# Substitutions in a minibinder against a Kribbella lipoprotein

The target is a lipoprotein from Kribbella, possibly just one domain of it.

Target sequence: MLLLLAVGCASLTGCGPGQSGMIGLSVDDAGRTIVVLQDCKGDIDKLKLVMLGRLKTDPETVLVEWSNPKSPKGVVQFPLVEGAGKWKPQSPVPEFDVTRHYQLRGKKENDWSNAIDITFTPTELKDLQPGQVLRWKRGLGEANEIVTMDEYTPKDCG

Starting minibinder, 72 residues: MSFYDKLAEKAKIIEKLLSASQAEEIKKKLEEQATFVIEEDGYKYYKDKDGKYYALGEKGNDGLYRYLIVKQ

Here is the predicted structure of the unmutated complex.
């Protein structure tokens, strides 16, 4: 007897509109910072690296943009600075200022899909080791956490 | 002057875009760990025991919820 009921139940739970995944940061064996994009629906096609303002009214600065019109579904990894394939930075990624906070954002152009961003500091990147992923610790605050790649799975990714 | 403006005058506000299930998780934590302050302009504002502010918005037209974290 086939277990079609289990498949049917999973299909019936479907994802709501708007949820597209999560962005994390890891490091490879060569010490390069790696973008870890979990793209739940294959619809995240733009990334943006922003330097946040220092204080309350300071404006943020867009540093780098990426555009990949053919969005892959699943977990996508590529070096932040060098890019890979269609995930090539549209401008050079600058050296990070250790006194600043940065944010990597992801969305679908002309669709209401969004990946959970990551806000980070250069010190947090230096603390990473291969096999680890820096991600937002889902909770009340803005704090990040370090998890293993195996643990890097958003619960609400459908 | 809105409550948002009062908070933004003193601090940077970090915005997260959340799915419905993520917003529900955050709503439960806010109700458990913080105290409701005011509802204004579609946001429910909360303050934790350390005086830090948060806000959770209603579902937007894009299907996503805005979660605000006040960063000093």

All structures and binding outcomes here come from computation, not measurement.

## Helix 2, strand 1 and the target's L140 loop

The first mutant, Q33Y in binder helix 2, is predicted to weaken binding. In the starting design, which is the parent until a mutant improves on it, Q33 rests against target L140. Tyrosine can be a good partner for leucine, but this mutant cannot be placed reliably on the target. The rigid ring may fit less easily than a flexible glutamine.

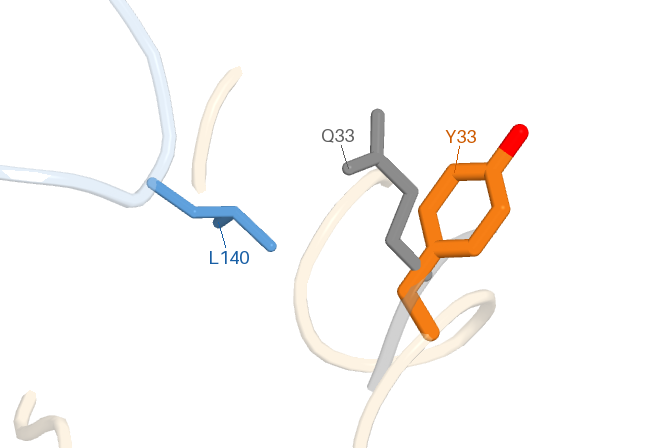
Q33Y beside target L140, with the old side chain in gray, the new one in orange and the target residue in blue. Each close-up shows one of several predicted models, with close polar atoms joined by dashes; the description keeps to bonds found in a majority of the models.

Combining L17K and L18I in strand 1 with Q22E in helix 2 is expected to reduce affinity. The parent's L17 touches target N114, L18 lies against target W136, and Q22 meets target I116. The mutant's pose is uncertain. Either new charge could be costly to bury, and isoleucine's branch near the backbone could spoil the fit to tryptophan.

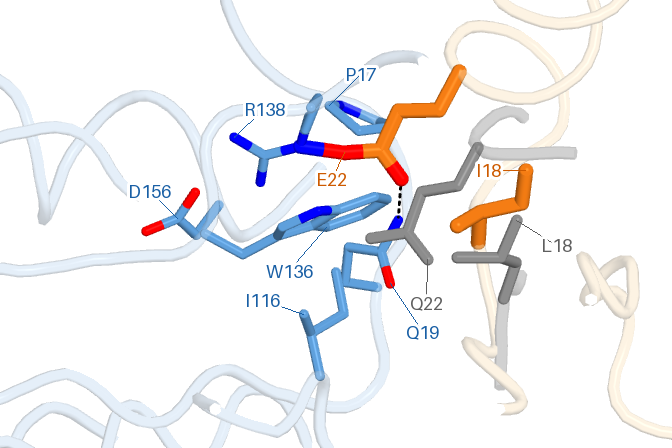
Q22E and L18I, with target residues including Q19, I116, W136 and R138.

K29L in helix 2 is predicted to be harmless, with no real gain. Lysine touches target L140, while leucine reaches both L140 and G139 of the target. A nonpolar side chain suits that surface, but the added contact brings no evident benefit, and the parent keeps K29.

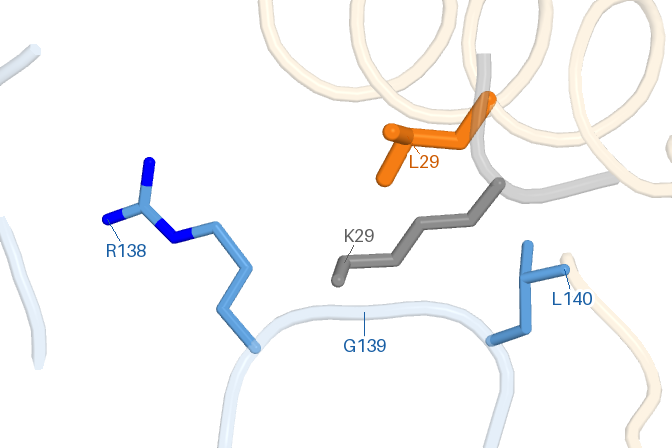
K29L next to target R138, G139 and L140.

With L17I in strand 1, L30V in helix 2 and G63M in a loop, the modelled interaction gets weaker. In the parent, L17 meets target N114, L30 sits against target L140, and G63 grazes target P17. No dependable pose emerges. Valine may be too short to reach its partner, or the binder loop may need glycine's flexibility.

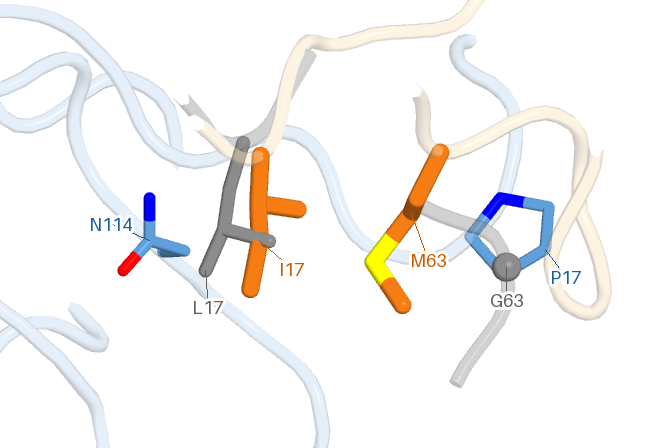
L17I and G63M laid onto the parent's pose, near target P17 and N114.

Q22E and E25D in helix 2, together with I69K in strand 5, are computed to be unfavorable. Originally Q22 contacts target I116, E25 just reaches target R138, and I69 covers target G141 and E142. A lysine near that glutamate looks attractive, but there is no trustworthy pose to support a new salt bridge. Losing isoleucine's nonpolar surface is one possible cost.

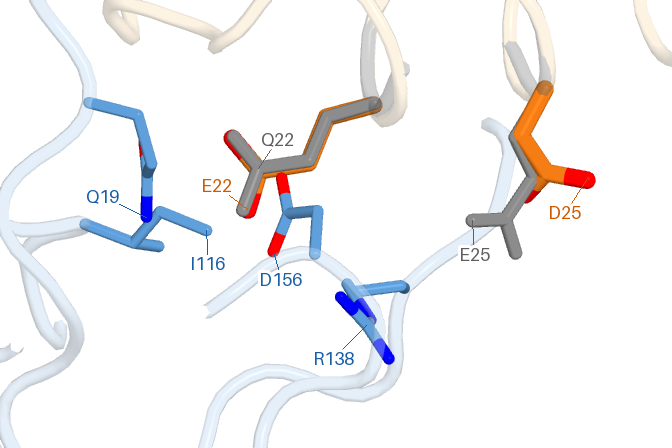
Q22E and E25D overlaid on the parent's pose, with target Q19, I116, R138 and D156.

## The binder's helices and the patch around target W136

K10R in helix 1 plus S21I in helix 2 is predicted to be harmful. Neither original residue keeps a steady contact with the target, and the mutant's placement is unresolved, so the contacts do not explain this result.

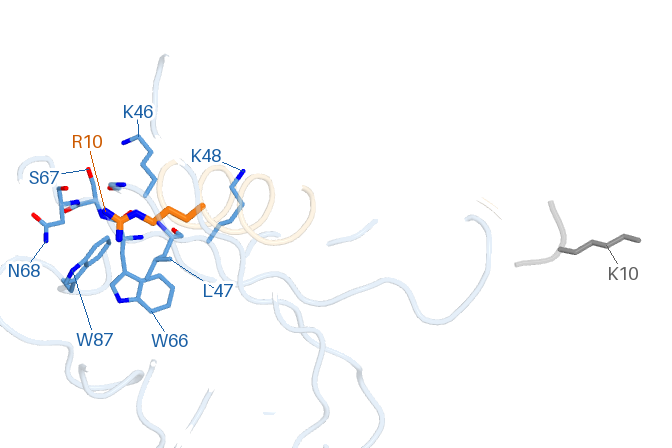
K10R laid onto the parent's pose, with target residues including D45, K46, K48 and W66.

Affinity is expected to drop with A8T in helix 1, Y54H in strand 4 and D62N in a loop. The parent's A8 and D62 only brush target K56 and W112, respectively, whereas Y54 leans on target L140. The smaller, more polar histidine is therefore a reasonable suspect, though the mutant has no reliable pose to check.

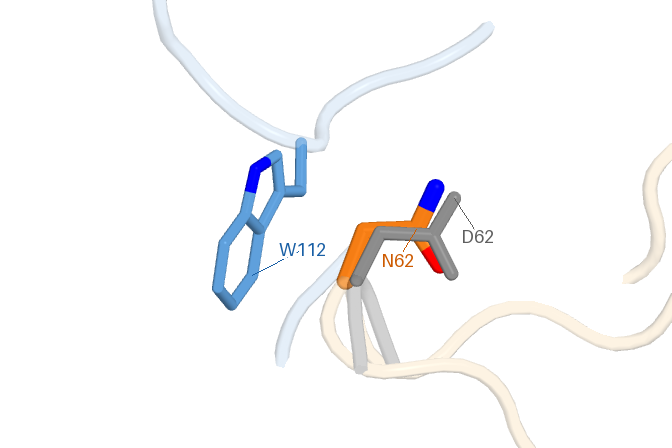
D62N superimposed on the parent's pose, beside target W112.

Pairing K16R in strand 1 with Y67L in strand 5 is predicted to weaken binding. Binder K16 forms a salt bridge with target D117 and lies along target W136. Binder Y67 touches target W136 and L140 and hydrogen-bonds to the latter's backbone. The new contacts are uncertain, but leucine has neither tyrosine's broad ring nor its hydrogen-bonding hydroxyl.

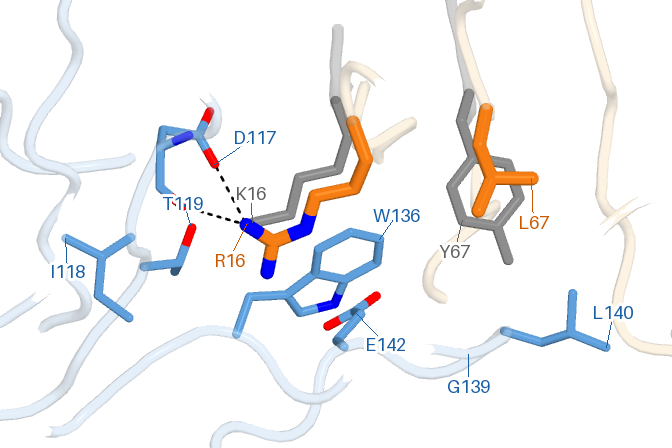
K16R and Y67L among target residues including D117, W136 and L140.

L30Y alone, in helix 2, is computed to be unfavorable. Binder L30 nestles against target L140, and the tyrosine version finds no convincing placement. Along with the earlier mutant containing L30V, this suggests a space suited to leucine's size and shape, although only tyrosine is tested by itself.

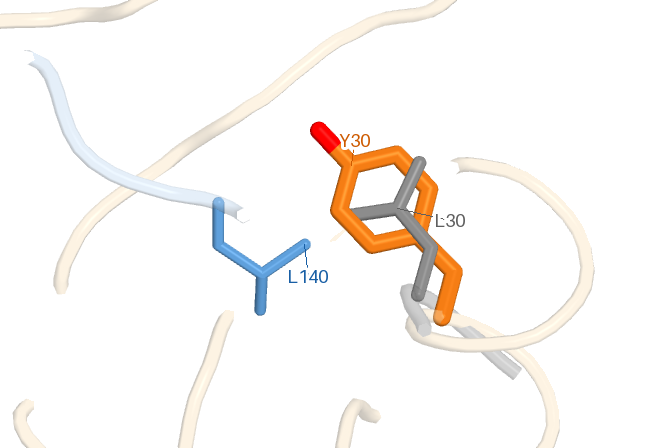
L30Y laid onto the parent's pose, next to target L140.

When K16R is made by itself in strand 1, the modelled interaction gets weaker. Arginine keeps the charge that pairs with target D117, yet the pose becomes uncertain. Its wide, flat tip may be unable to make that salt bridge while also fitting beside target W136. The starting design is still the parent.

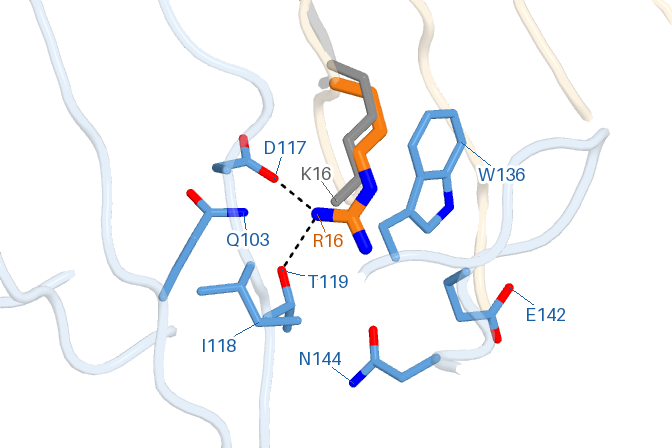
K16R with target residues including D117, T119 and W136.

A20P and K29L in helix 2, combined with N61D in a loop, are predicted to strengthen binding. A20 has no lasting contact, but P20 meets target W112. L29 again adds target G139 to its contact with target L140, and position 61 has no steady partner before or after. Elsewhere, binder K12 gains target H101 and binder L17 loses target N114.

Since K29L alone is neutral, the gain probably involves A20P, N61D or the combination. Proline stacks well on aromatic rings and often suits the start of a helix, but its effect is not isolated. All three substitutions are carried into the new parent.

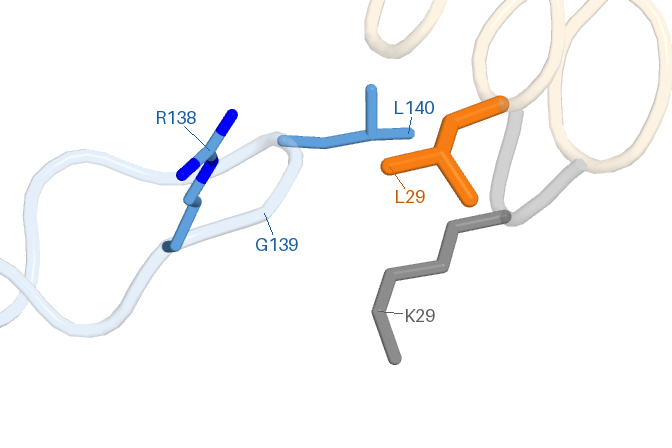
K29L in this mutant, with target R138, G139 and L140.

## Strands 1 and 5 and their flanking helices

Against this parent, E9A in helix 1 with K16N in strand 1 is expected to reduce affinity sharply. E9 only skims target L55, while K16 holds the salt bridge to target D117 and contacts target W136. The mutant cannot be positioned with confidence. Asparagine is short and neutral, so the lost charge pair is a likely contributor.

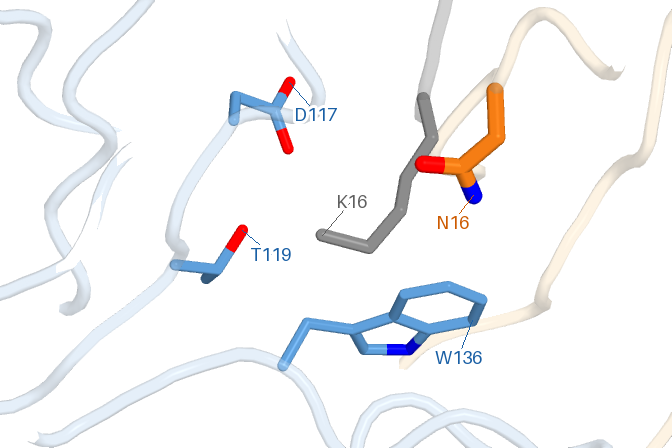
K16N facing target D117, T119 and W136.

A11F, in the loop after helix 1, and Y67L in strand 5 are together computed to be strongly unfavorable. A11 lightly touches target L55 and K56, and Y67 still engages target W136 and L140, including the backbone hydrogen bond. With no settled pose, crowding by phenylalanine and loss of the tyrosine are both plausible. Both mutants containing Y67L fare worse, but neither tests it alone.

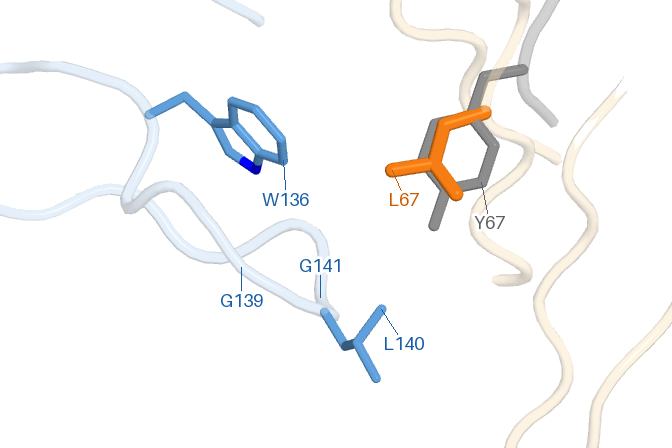
Y67L beside target W136, G139, L140 and G141.

The mutant carrying E9Q in helix 1 and E15G in strand 1 is predicted to bind much more weakly. E9 has only its glancing contact with target L55, and E15 hydrogen-bonds through its backbone to target Q103. Glycine could in principle keep that bond, but its flexibility tends to destabilize strands. That may be the problem here, though the new arrangement is unclear.

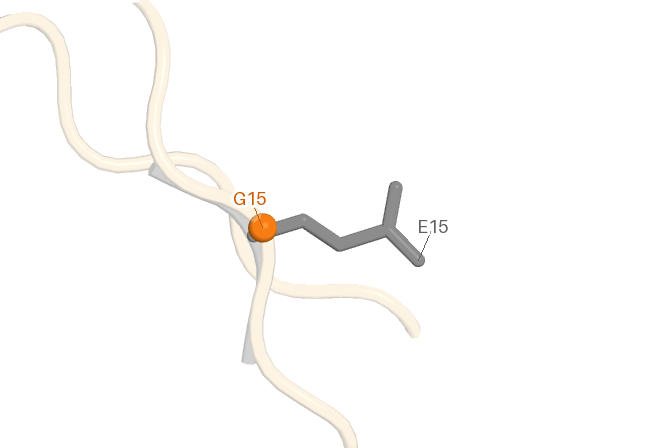
E15G laid onto the parent's pose, with no target residue close enough to be drawn.

With I26L and Q33A in helix 2 and I69Y in strand 5, the modelled interaction gets far weaker. The parent's I26 brushes target W136, G139 and L140, Q33 meets target L140, and I69 lies over target G141 and E142. The mutant has no well-defined pose. Trimming one side chain while enlarging another may spoil the fit around this target loop.

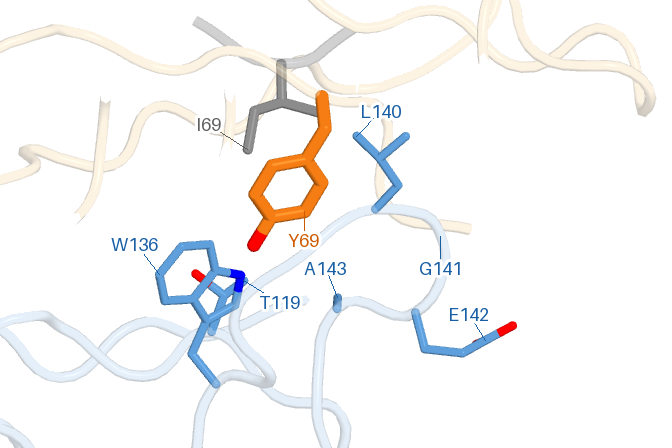
I69Y with target residues including W136, G141 and E142.

A8E in helix 1, L18M in strand 1 and I26G in helix 2 are jointly predicted to be very harmful. In this parent, their contacts are all faint: A8 with target L55 and K56, L18 with target N114, and I26 with target W136, G139 and L140. These hardly explain so large a loss, and the mutant's own contacts are uncertain. Glycine may destabilize helix 2.

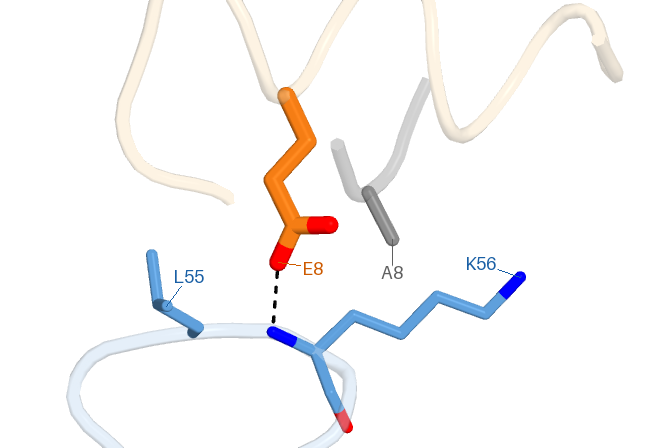
A8E near target L55 and K56.

Making E15S and K16Y in strand 1 along with Y67W in strand 5 is expected to reduce affinity greatly. In the parent, these positions supply the backbone bond to target Q103, the salt bridge to target D117 and the hydrogen bond to the backbone of target L140. No credible pose is found. Tyrosine cannot replace lysine's charge, and the larger rings may compete for room at target W136.

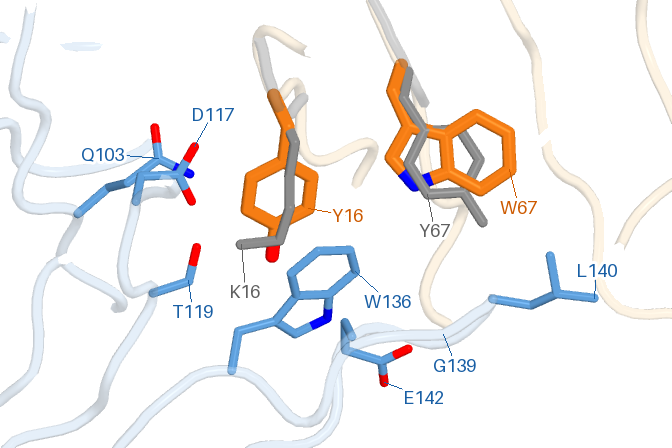
K16Y and Y67W overlaid on the parent's pose, with target residues including D117, W136 and L140.

## The target's loops around K56, H101 and P17

K12I in strand 1 is predicted to be helpful. Lysine hydrogen-bonds to the backbone of target G53 and touches target H101. Isoleucine gives up that bond, keeps H101 and adds target R54. Other contacts appear between binder D5 and target K56, binder I14 and target E142, and binder I26 and target G139. Isoleucine favors strand geometry, so it may steady this segment as well as offering nonpolar surface. K12I joins the parent.

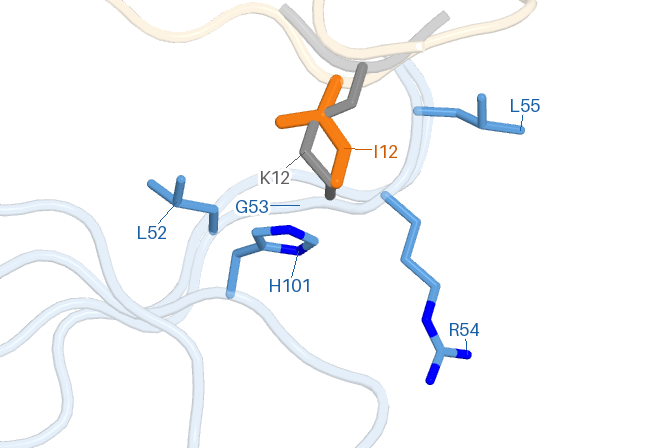
K12I among target L52, G53, R54, L55 and H101.

E9M in helix 1 with L64K in the loop before strand 5 is expected to enhance affinity greatly. M9 keeps the light contact with target L55 and also grazes target T57. L64 lies against target N114, whereas K64 rests on target P17. New backbone-to-backbone hydrogen bonds join binder A8 to target T57 and binder A11 to target K56, and binder I13 now meets K56 too. Meanwhile, binder D5 loses its contact and salt bridge with target K56, and binder I12 leaves target R54.

The target's K56 loop thus seems to settle against the binder's backbone, perhaps more easily without a glutamate beside target L55. Neither substitution is tested alone, so the credit cannot be divided. Both are kept.

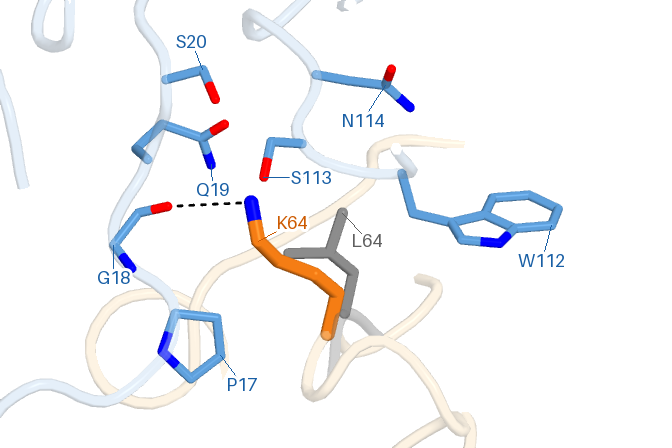
L64K with target residues including P17, Q19, W112 and N114.

## The whole interface

The best design carries E9M, K12I, A20P, K29L, N61D and L64K. It is predicted to bind far more strongly than the starting design, and its interface is modelled with confidence.

Final sequence: MSFYDKLAMKAIIIEKLLSPSQAEEIKKLLEEQATFVIEEDGYKYYKDKDGKYYALGEKGDDGKYRYLIVKQ

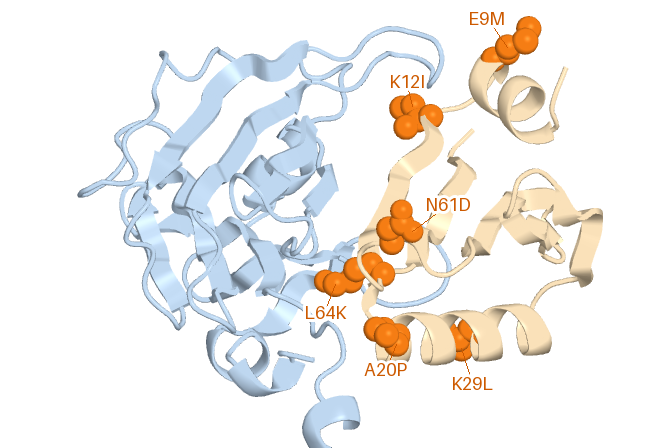
The final complex, with the target in pale blue, the binder in pale orange and side chains that differ from the start as orange spheres.

The predictions favor a close-fitting, largely nonpolar surface around target G139 and L140, supplied by binder I26, L29, L30, Q33 and Y54. Position 29 accepts lysine or leucine, while tyrosine is disfavored at 30 and 33. Target W136 is met by binder K16, L18 and Y67, and in the final model that tyrosine hydrogen-bonds to the backbone of target G139 and G141. Binder I69 covers target G141 and E142.

Around this patch, the models favor complementary charges: binder K16 with target D117, binder E25 with target R138, and binder K52 and K71 with target E142. The evidence is clearest at position 16, where even arginine is predicted to weaken binding.

At the edges, they favor a nonpolar, strand-forming isoleucine at binder position 12 against target H101, and a backbone at binder A8 and A11 that can hydrogen-bond to the target's K56 loop. Binder P20 and K64 both lie against target P17, though their separate contributions are unknown.

Beyond keeping K16 and avoiding tyrosine at 30 and 33, the predictions argue more tentatively against replacing binder Y67 or I69 and against putting glycine into strand 1 or helix 2, since those substitutions appear only in combinations.